# Designing a minibinder against a Puccinia copper/zinc-binding domain protein

A phenylalanine on a short helix marks the site studied here, with strands and loops around it that carry further hydrophobic side chains. The target was the superoxide dismutase copper/zinc binding domain-containing protein of Puccinia graminis f. sp. tritici, and the binder was a three-helix protein of 63 residues. All structures and outcomes below were computed from a model and, however plausible, were not verified by experiment.

Target sequence: MNLRIPNSANFMGLLLFGIAFVPDILRAQPPLPPTKPPGRPPTRFPCTEASVLINGLQGITGTAFFKPNVGRNRGIDFKISLNGLQRVENHKYHVHEFALTPGGGCKSAGKNFNPTKKPIPCPANSPQSACAIGDLSAKGGSLKPATAGATVGTEYLDTVLKFSDIQGRSLVIHDQGGDYIACGENSFKLT

Starting binder: DDELDALIDQFDSLQSAKNLVRELIRDYAREYAAAPDDPGTRAEAARKIEQLRELLRLIEEKQ

Structure prediction before any mutation:
């Protein structure tokens, strides 16, 4: 049976060799799948959104979502949920300047994203336009678990934040003292 | 059309919207390439790439 690979060791070595010796090809843009012939138009408008997997100190976990709001209320529907917040206190959360670096922890996110140089936080009852663009908790409310470790979350419509503001950046959760206790990168997807 | 305008409003320019769409195409192409033995994952990635190509075309028509 000549279909059995006569070069199984050399073939395996060749495959591994080829992959290992062409790292720049592995970094190049992957080939696109074949385009379908024009047939029928898509039945739905494609939508993009961003999500965040949140991880932090002492087992803090969570998720956040940035979804475009279509129709009259243009903006971003923001939703966040956190588990494992051990302190029964208000927690703030912001978009920070940078993506996270491997091994750099949440501090690698850098400073709050505040290109308009607004106060952080903006005064109570301020319109969202008076708040720093990245100051989500000033716009949507801080998070206080009902008891230590209890799940807490919120959602609000953000009318000043854009996808351009979150792309390539990160979300950071702070304790009441301002320490970086949890974070995640903003990751876009088609829905 | 309202949906397209709502998405475009999330960007500083049409060029930045196109750049994100192209970035997503690359991401799904990587997913496609990384799953040679998973036809379900490949079919879903290919479908998403096709939708993103159409979105890119629609954005280009706004110019």
């Amino acid at each position: 049976m000549n279909l059995r690979i006569p070069n199984s060791a050399n073939f395996m070595g060749l495959l591994l060799f080829g992959i290992a010796f062409v790292p720049d090809i592995l970094r190049a843009q992957p080939p696109l799948p074949p385009t379908k012939p024009p047939g029928r138009p898509p039945t739905r408008f494609p939508c993009t959104e961003a999500s965040v997997l949140i991880n932090g100190l002492q087992g803090i976990t969570g998720t956040a979502f940035f979804k475009p709001n279509v129709g009259r209320n243009r903006g971003i529907d923001f939703k966040i949920s956190l588990n494992g917040l051990q302190r029964v206190e208000n927690h703030k959360y912001h978009v920070h300047e940078f993506a996270l670096t491997p091994g750099g922890g949440c501090k690698s996110a850098g400073k709050n994203f505040n290109p308009t140089k607004k106060p952080i936080p903006c005064p109570a009852n301020s319109p969202q336009s008076a708040c720093a663009i990245g100051d989500l908790s000033a716009k949507g409310g801080s998070l206080k678990p009902a008891t230590a470790g209890a799940t807490v979350g919120t959602e609000y419509l953000d009318t000043v934040l854009k996808f351009s503001d979150i792309q390539g950046r990160s979300l950071v959760i702070h304790d009441q003292g301002g320490d970086y206790i949890a974070c995640g990168e903003n990751s876009f997807k088609l829905t | 059309d309202d949906e397209l305008d709502a998405l475009i409003d999330q960007f500083d320019s049409l060029q930045s919207a196109k750049n994100l769409v192209r970035e997503l195409i690359r991401d799904y192409a990587r997913e496609y390439a990384a799953a040679p033995d998973d036809p379900g994952t490949r079919a879903e990635a290919a479908r998403k790439i096709e939708q993103l190509r159409e979105l890119l075309r629609l954005i280009e028509e706004k110019q």

Each trial mutated the binder and was compared with the baseline, the best design up to that point.

## Trial 1: L24T and R53N

Binder L24, in the second helix, lay against target T48 and F188, while R53, in the third, touched target T35. The pair L24T and R53N was predicted to be very harmful, and no reliable pose emerged. Threonine is smaller and more polar than leucine and may have covered F188 poorly, though R53N could share the blame.

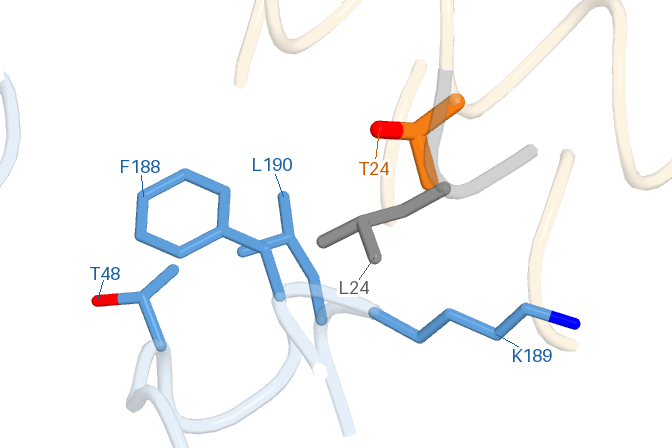
L24T is shown with the old side chain in gray, the new one in orange, and target T48, F188, K189 and L190 in blue. In every panel, a dashed line is a polar contact in that particular model; the description keeps to bonds found in a majority of the models.

## Trial 2: Q10N, D12P and S16K

Q10, in the binder's first helix, packed against target I76 and F163 and hydrogen-bonded to the backbone of G75, while its own backbone bonded to F163 and S164. D12, in the following loop, made a backbone hydrogen bond to target S164, which S16 grazed. With Q10N, D12P and S16K, predicted affinity fell steeply. The model could not place this variant confidently. Asparagine may have been too short to reach G75, and proline has no backbone amide hydrogen to donate.

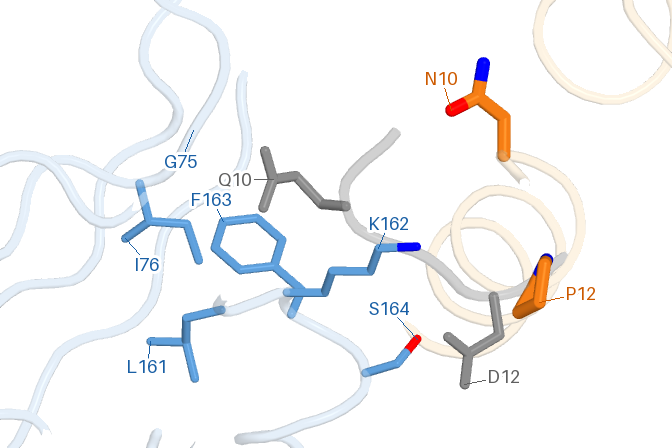
Q10N and D12P are overlaid on the baseline pose near target G75, I76, F163 and S164.

## Trial 3: R26I and L52F

R26I replaced a second-helix arginine that hydrogen-bonded to target Q29, and L52F a third-helix leucine resting on target L190. The variant underperformed badly in silico, leaving no trustworthy complex. A rigid aromatic ring may have fitted poorly beside L190, but its effect could not be separated from that of R26I.

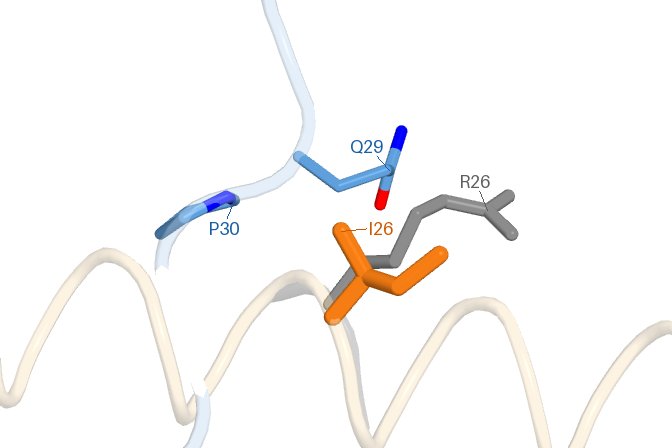
R26I is overlaid on the baseline pose beside target Q29 and P30.

## Trial 4: D12S and E50F

D12S altered the loop residue bonded to target S164, and E50F a third-helix glutamate that brushed target K36. Together they were predicted to be severely damaging, and the pose became uncertain. Serine can make the same backbone bonds as aspartate, so the contacts offered no clear explanation.

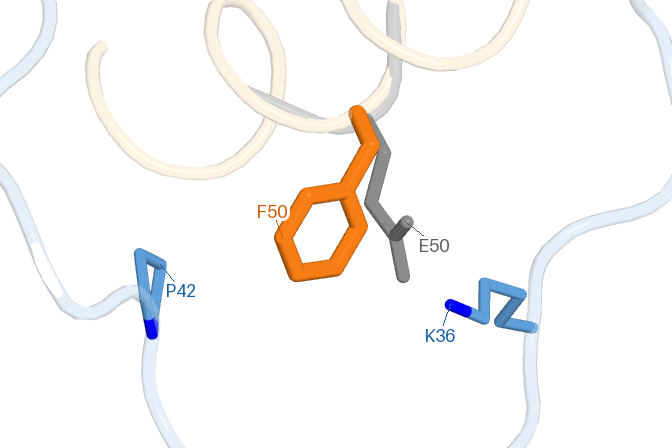
E50F is overlaid on the baseline pose near target K36 and P42.

## Trial 5: E3R and A33S

E3, early in the first helix, leaned on target F45 and V70, and A33, in the second, just reached target P30. E3R and A33S were predicted to be harmless, with no real gain, so the baseline stood. Both new residues kept the old contacts. The charge reversal was probably tolerated because arginine, like glutamate, can pack through the aliphatic part of its side chain.

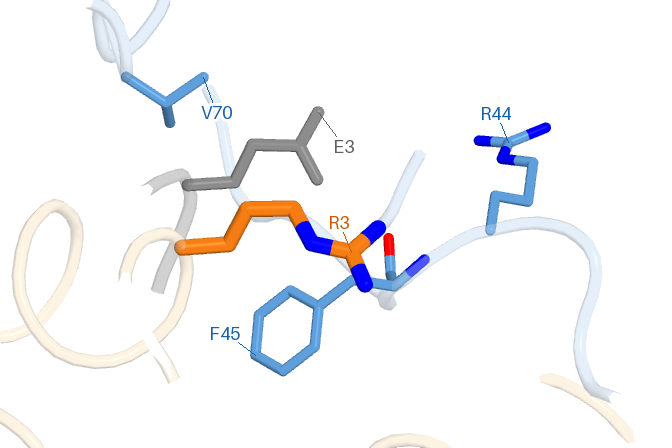
E3R is shown with target R44, F45 and V70.

## Trial 6: E3F, R26K and L52V

E3F, R26K and L52V changed the residues touching target F45 and V70, Q29, and L190, respectively. This design was predicted to bind far worse and had no dependable pose. Valine may have fallen short of L190, or phenylalanine may have suited position 3 less well than a flexible, charged side chain.

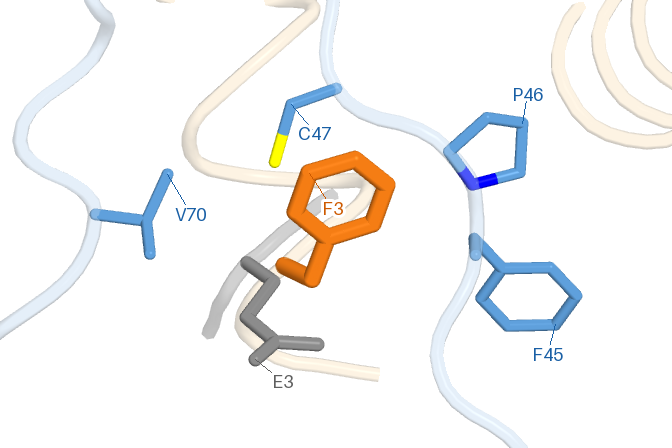
E3F is shown with target F45, P46, C47 and V70.

## Trial 7: D1S and L55Q

D1S changed the binder's first residue, which had no stable target contact, and L55Q a third-helix leucine packed against target F45. Predicted affinity rose sharply, and the variant became the baseline.

S1 grazed F45, and Q55 lightly touched target F45, P46, T48 and L190. Elsewhere, binder L7 gained packing on T48 and Q10 a hydrogen bond to the backbone of F163, while D12 lost its backbone bond to S164. A flexible, polar residue at 55 may have let the first helix settle more closely, although neither mutation was tested alone.

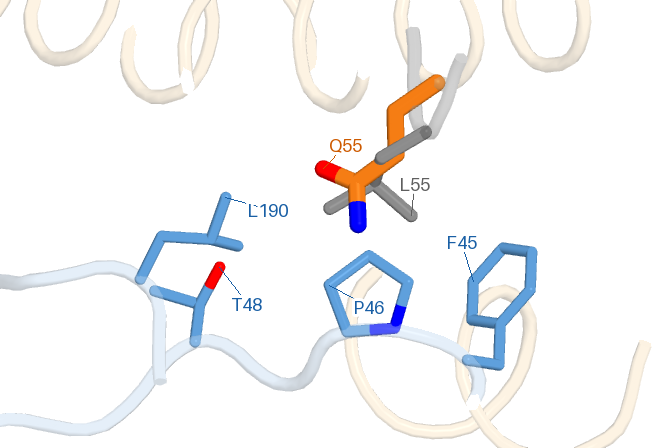
L55Q is shown with target F45, P46, T48 and L190.

## Trial 8: E23Q, R26E and Q51I

By then, second-helix E23 only skimmed target Q167, and R26 did the same at Q29 and P30. Q51, in the third helix, packed against target P46 and L190. The combination of E23Q, R26E and Q51I outperformed the baseline in silico and replaced it.

Q23 and E26 made no lasting contacts, and binder L4 lost its packing on F45. I51 kept both of glutamine's partners. Isoleucine plausibly suited those nonpolar neighbours better than an amide did, though the altered charges at 23 and 26 may also have contributed.

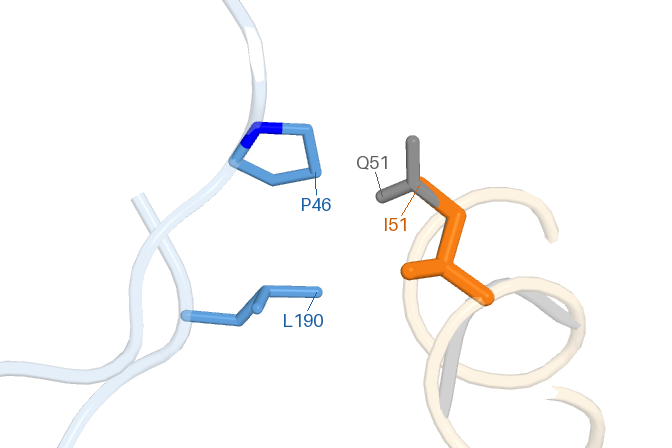
Q51I is shown with target P46 and L190, the old binder overlaid on the new pose.

## Trial 9: E3F and L52F

In this baseline, E3 lay along target F45, P46 and C47, and L52 still met L190. Introducing E3F and L52F was predicted to be highly damaging. No convincing pose was found. Each mutation had appeared in an earlier unfavourable variant, so either ring might have crowded the interface.

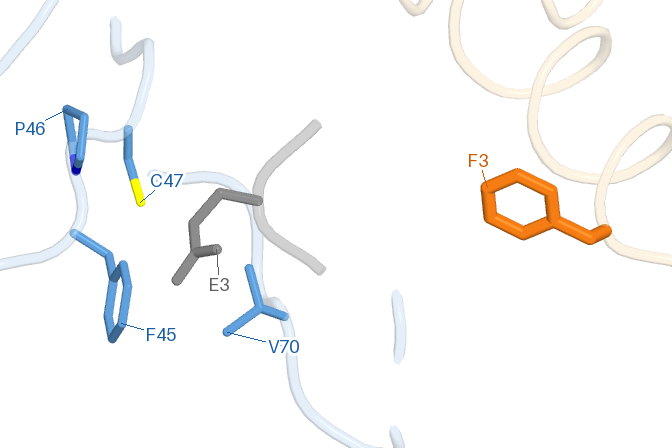
E3F is overlaid on the baseline pose beside target F45, P46, C47 and V70.

## Trial 10: F11A, A34F and E50R

F11A removed a ring in the binder's loop that packed against target F163. A34F and E50R changed helical positions without persistent target contacts. Computed affinity dropped greatly, and the binder's placement was unresolved. Losing the contact between the phenylalanines was a likely cause, although the other mutations could have disturbed the binder itself.

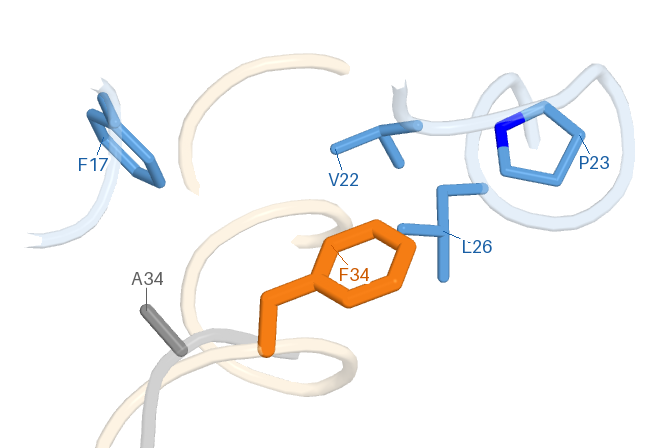
A34F is overlaid on the baseline pose near target F17, V22, P23 and L26.

## Trial 11: F11M and Q55F

F11M again changed the partner of target F163, while Q55F replaced a glutamine in slight contact with target T48 and L190. The model predicted much weaker binding and gave no credible pose. Methionine, though hydrophobic, lacks a flat face to offer F163, and a ring at 55 may have been too bulky.

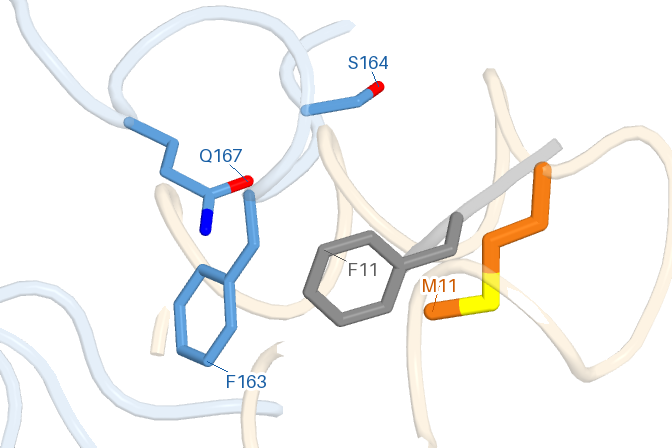
F11M is overlaid on the baseline pose beside target F163, S164 and Q167.

## Trial 12: Q23Y and Q55W

Q23 had no regular partner on the target, and Q55 sat at the edge of T48 and L190. In silico, the design carrying Q23Y and Q55W underperformed by a wide margin. Y23 remained out of steady contact, whereas W55 packed against L190. That closer contact brought no overall benefit, consistent with position 55 preferring a polar residue to leucine or an aromatic one, though Q23Y may have mattered too.

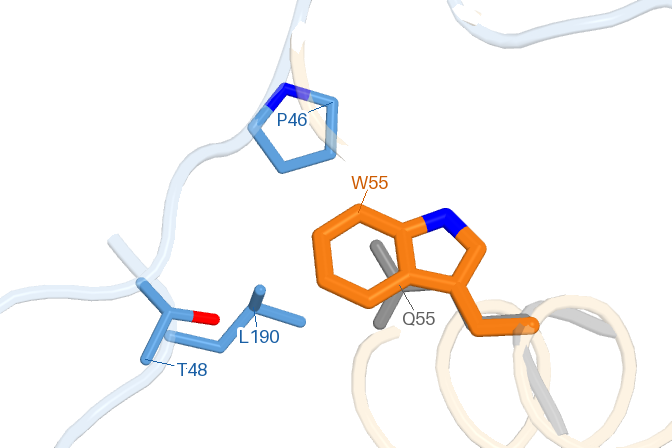
Q55W is shown with target P46, T48 and L190, the old binder overlaid on the new pose.

## Trial 13: Q15E, R30E and K62R

Q15E and R30E fell in the second helix and K62R in the third, all at positions lacking sustained target contact. They were predicted to be tolerated but made no appreciable difference, and were not retained. E30 brushed target P30, and binder S1 gained packing on F45. These positions probably lay too far from the main interface for such polar exchanges to matter.

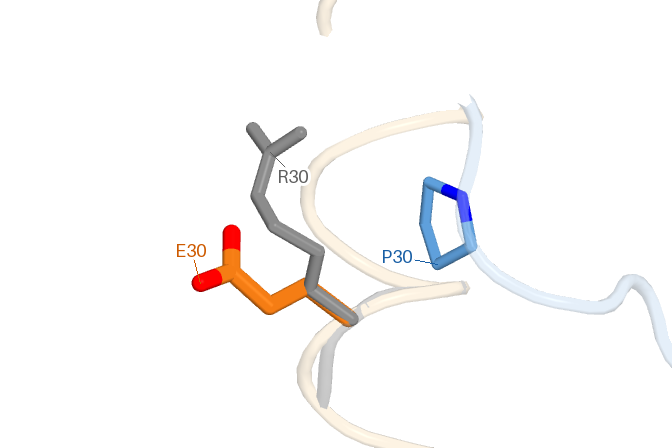
R30E is shown beside target P30, the old binder overlaid on the new pose.

## Trial 14: Q23N and L52Y

Q23N shortened a side chain that stood clear of the target, and L52Y replaced the leucine against target L190. The pair was predicted to be strongly harmful, with no reliable complex. Since every variant altering L52 had fared badly, a poor fit of tyrosine was the likelier explanation.

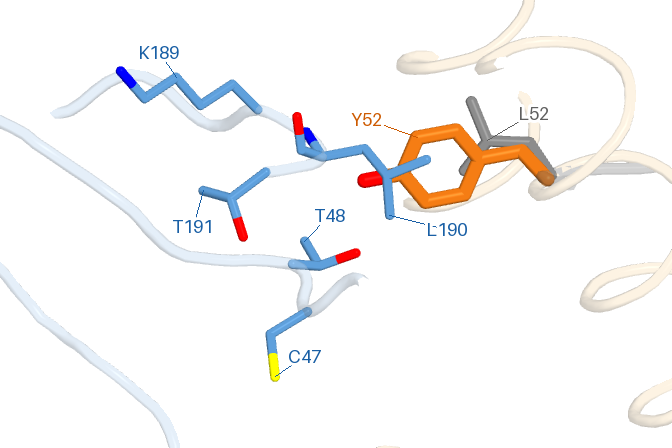
L52Y is overlaid on the baseline pose near target C47, T48, K189, L190 and T191.

## Trial 15: D2W, D5Y and E50W

In the first helix, D2 grazed target V70 and D5 grazed target R74, while E50 had no steady partner. With D2W, D5Y and E50W, the design was predicted to bind much worse.

Neither tryptophan found a stable contact, Y5 only skimmed R74, and the pose shifted. Binder D9 gained a backbone hydrogen bond to target K162, D12 a hydrogen bond to S164, and L20 packing on Q167. However, E3 lost its packing on C47, L7 on T48, and Q10 on I76. The new contacts apparently did not compensate for a less snugly seated first helix.

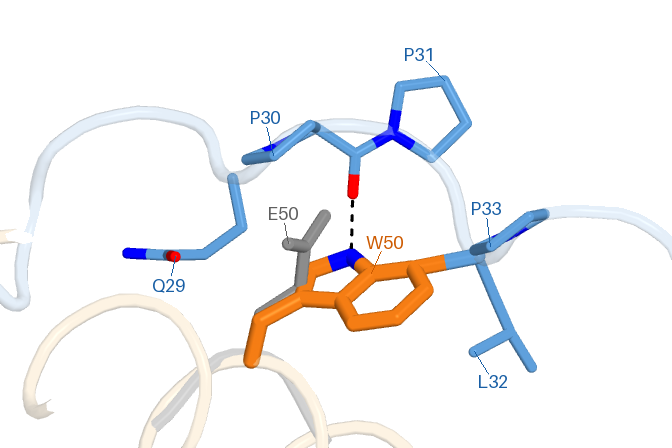
E50W is shown with target Q29, P30, P31, L32 and P33, the old binder overlaid on the new pose.

## The final design

The best design came from trial 8 and carried D1S, E23Q, R26E, Q51I and L55Q. It was predicted to bind far better than the start, with a confidently modelled interface.

Final binder: SDELDALIDQFDSLQSAKNLVRQLIEDYAREYAAAPDDPGTRAEAARKIEILREQLRLIEEKQ

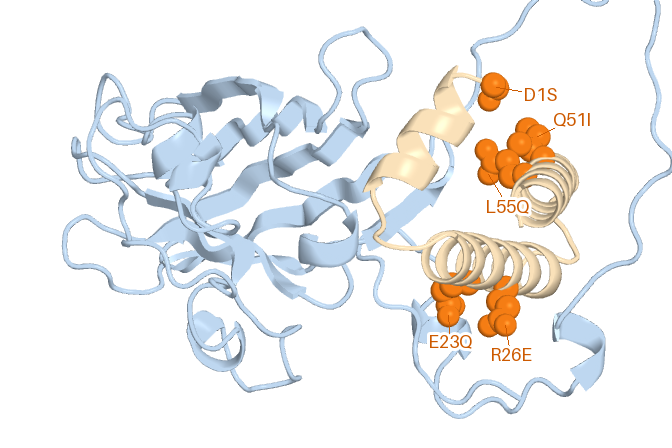
The whole final complex is shown with the target in pale blue, the binder in pale orange, and side chains that differ from the start as orange spheres.

## What this target wants from a binder

The predictions favoured covering two hydrophobic areas, though no mutation was tested singly. At target F163, they favoured leucine at binder position 7, phenylalanine at 11, and glutamine at 10, which also packed on P68 and I76 and hydrogen-bonded to the target backbone. At target F188 and L190, they favoured leucines at 20, 24 and 52 and isoleucine at 51, with binder Y28 and K48 both packing on L190 and bonding to its backbone.

Around these areas, the preferred design used a small A6 against target V70, a long charged residue at 3 against F45, and a polar glutamine at 55. Binder D9 and D12 formed salt bridges with target R74 and K162. Binder R47 remained near the like charge of target R44, a possible weakness that was never tested.

The predictions argued against shrinking Q10, F11 or L24 and against replacing D12 or L52. They also disfavoured adding aromatic bulk at positions such as 3, 50 and 55, since every variant that introduced an aromatic residue was predicted to bind far worse.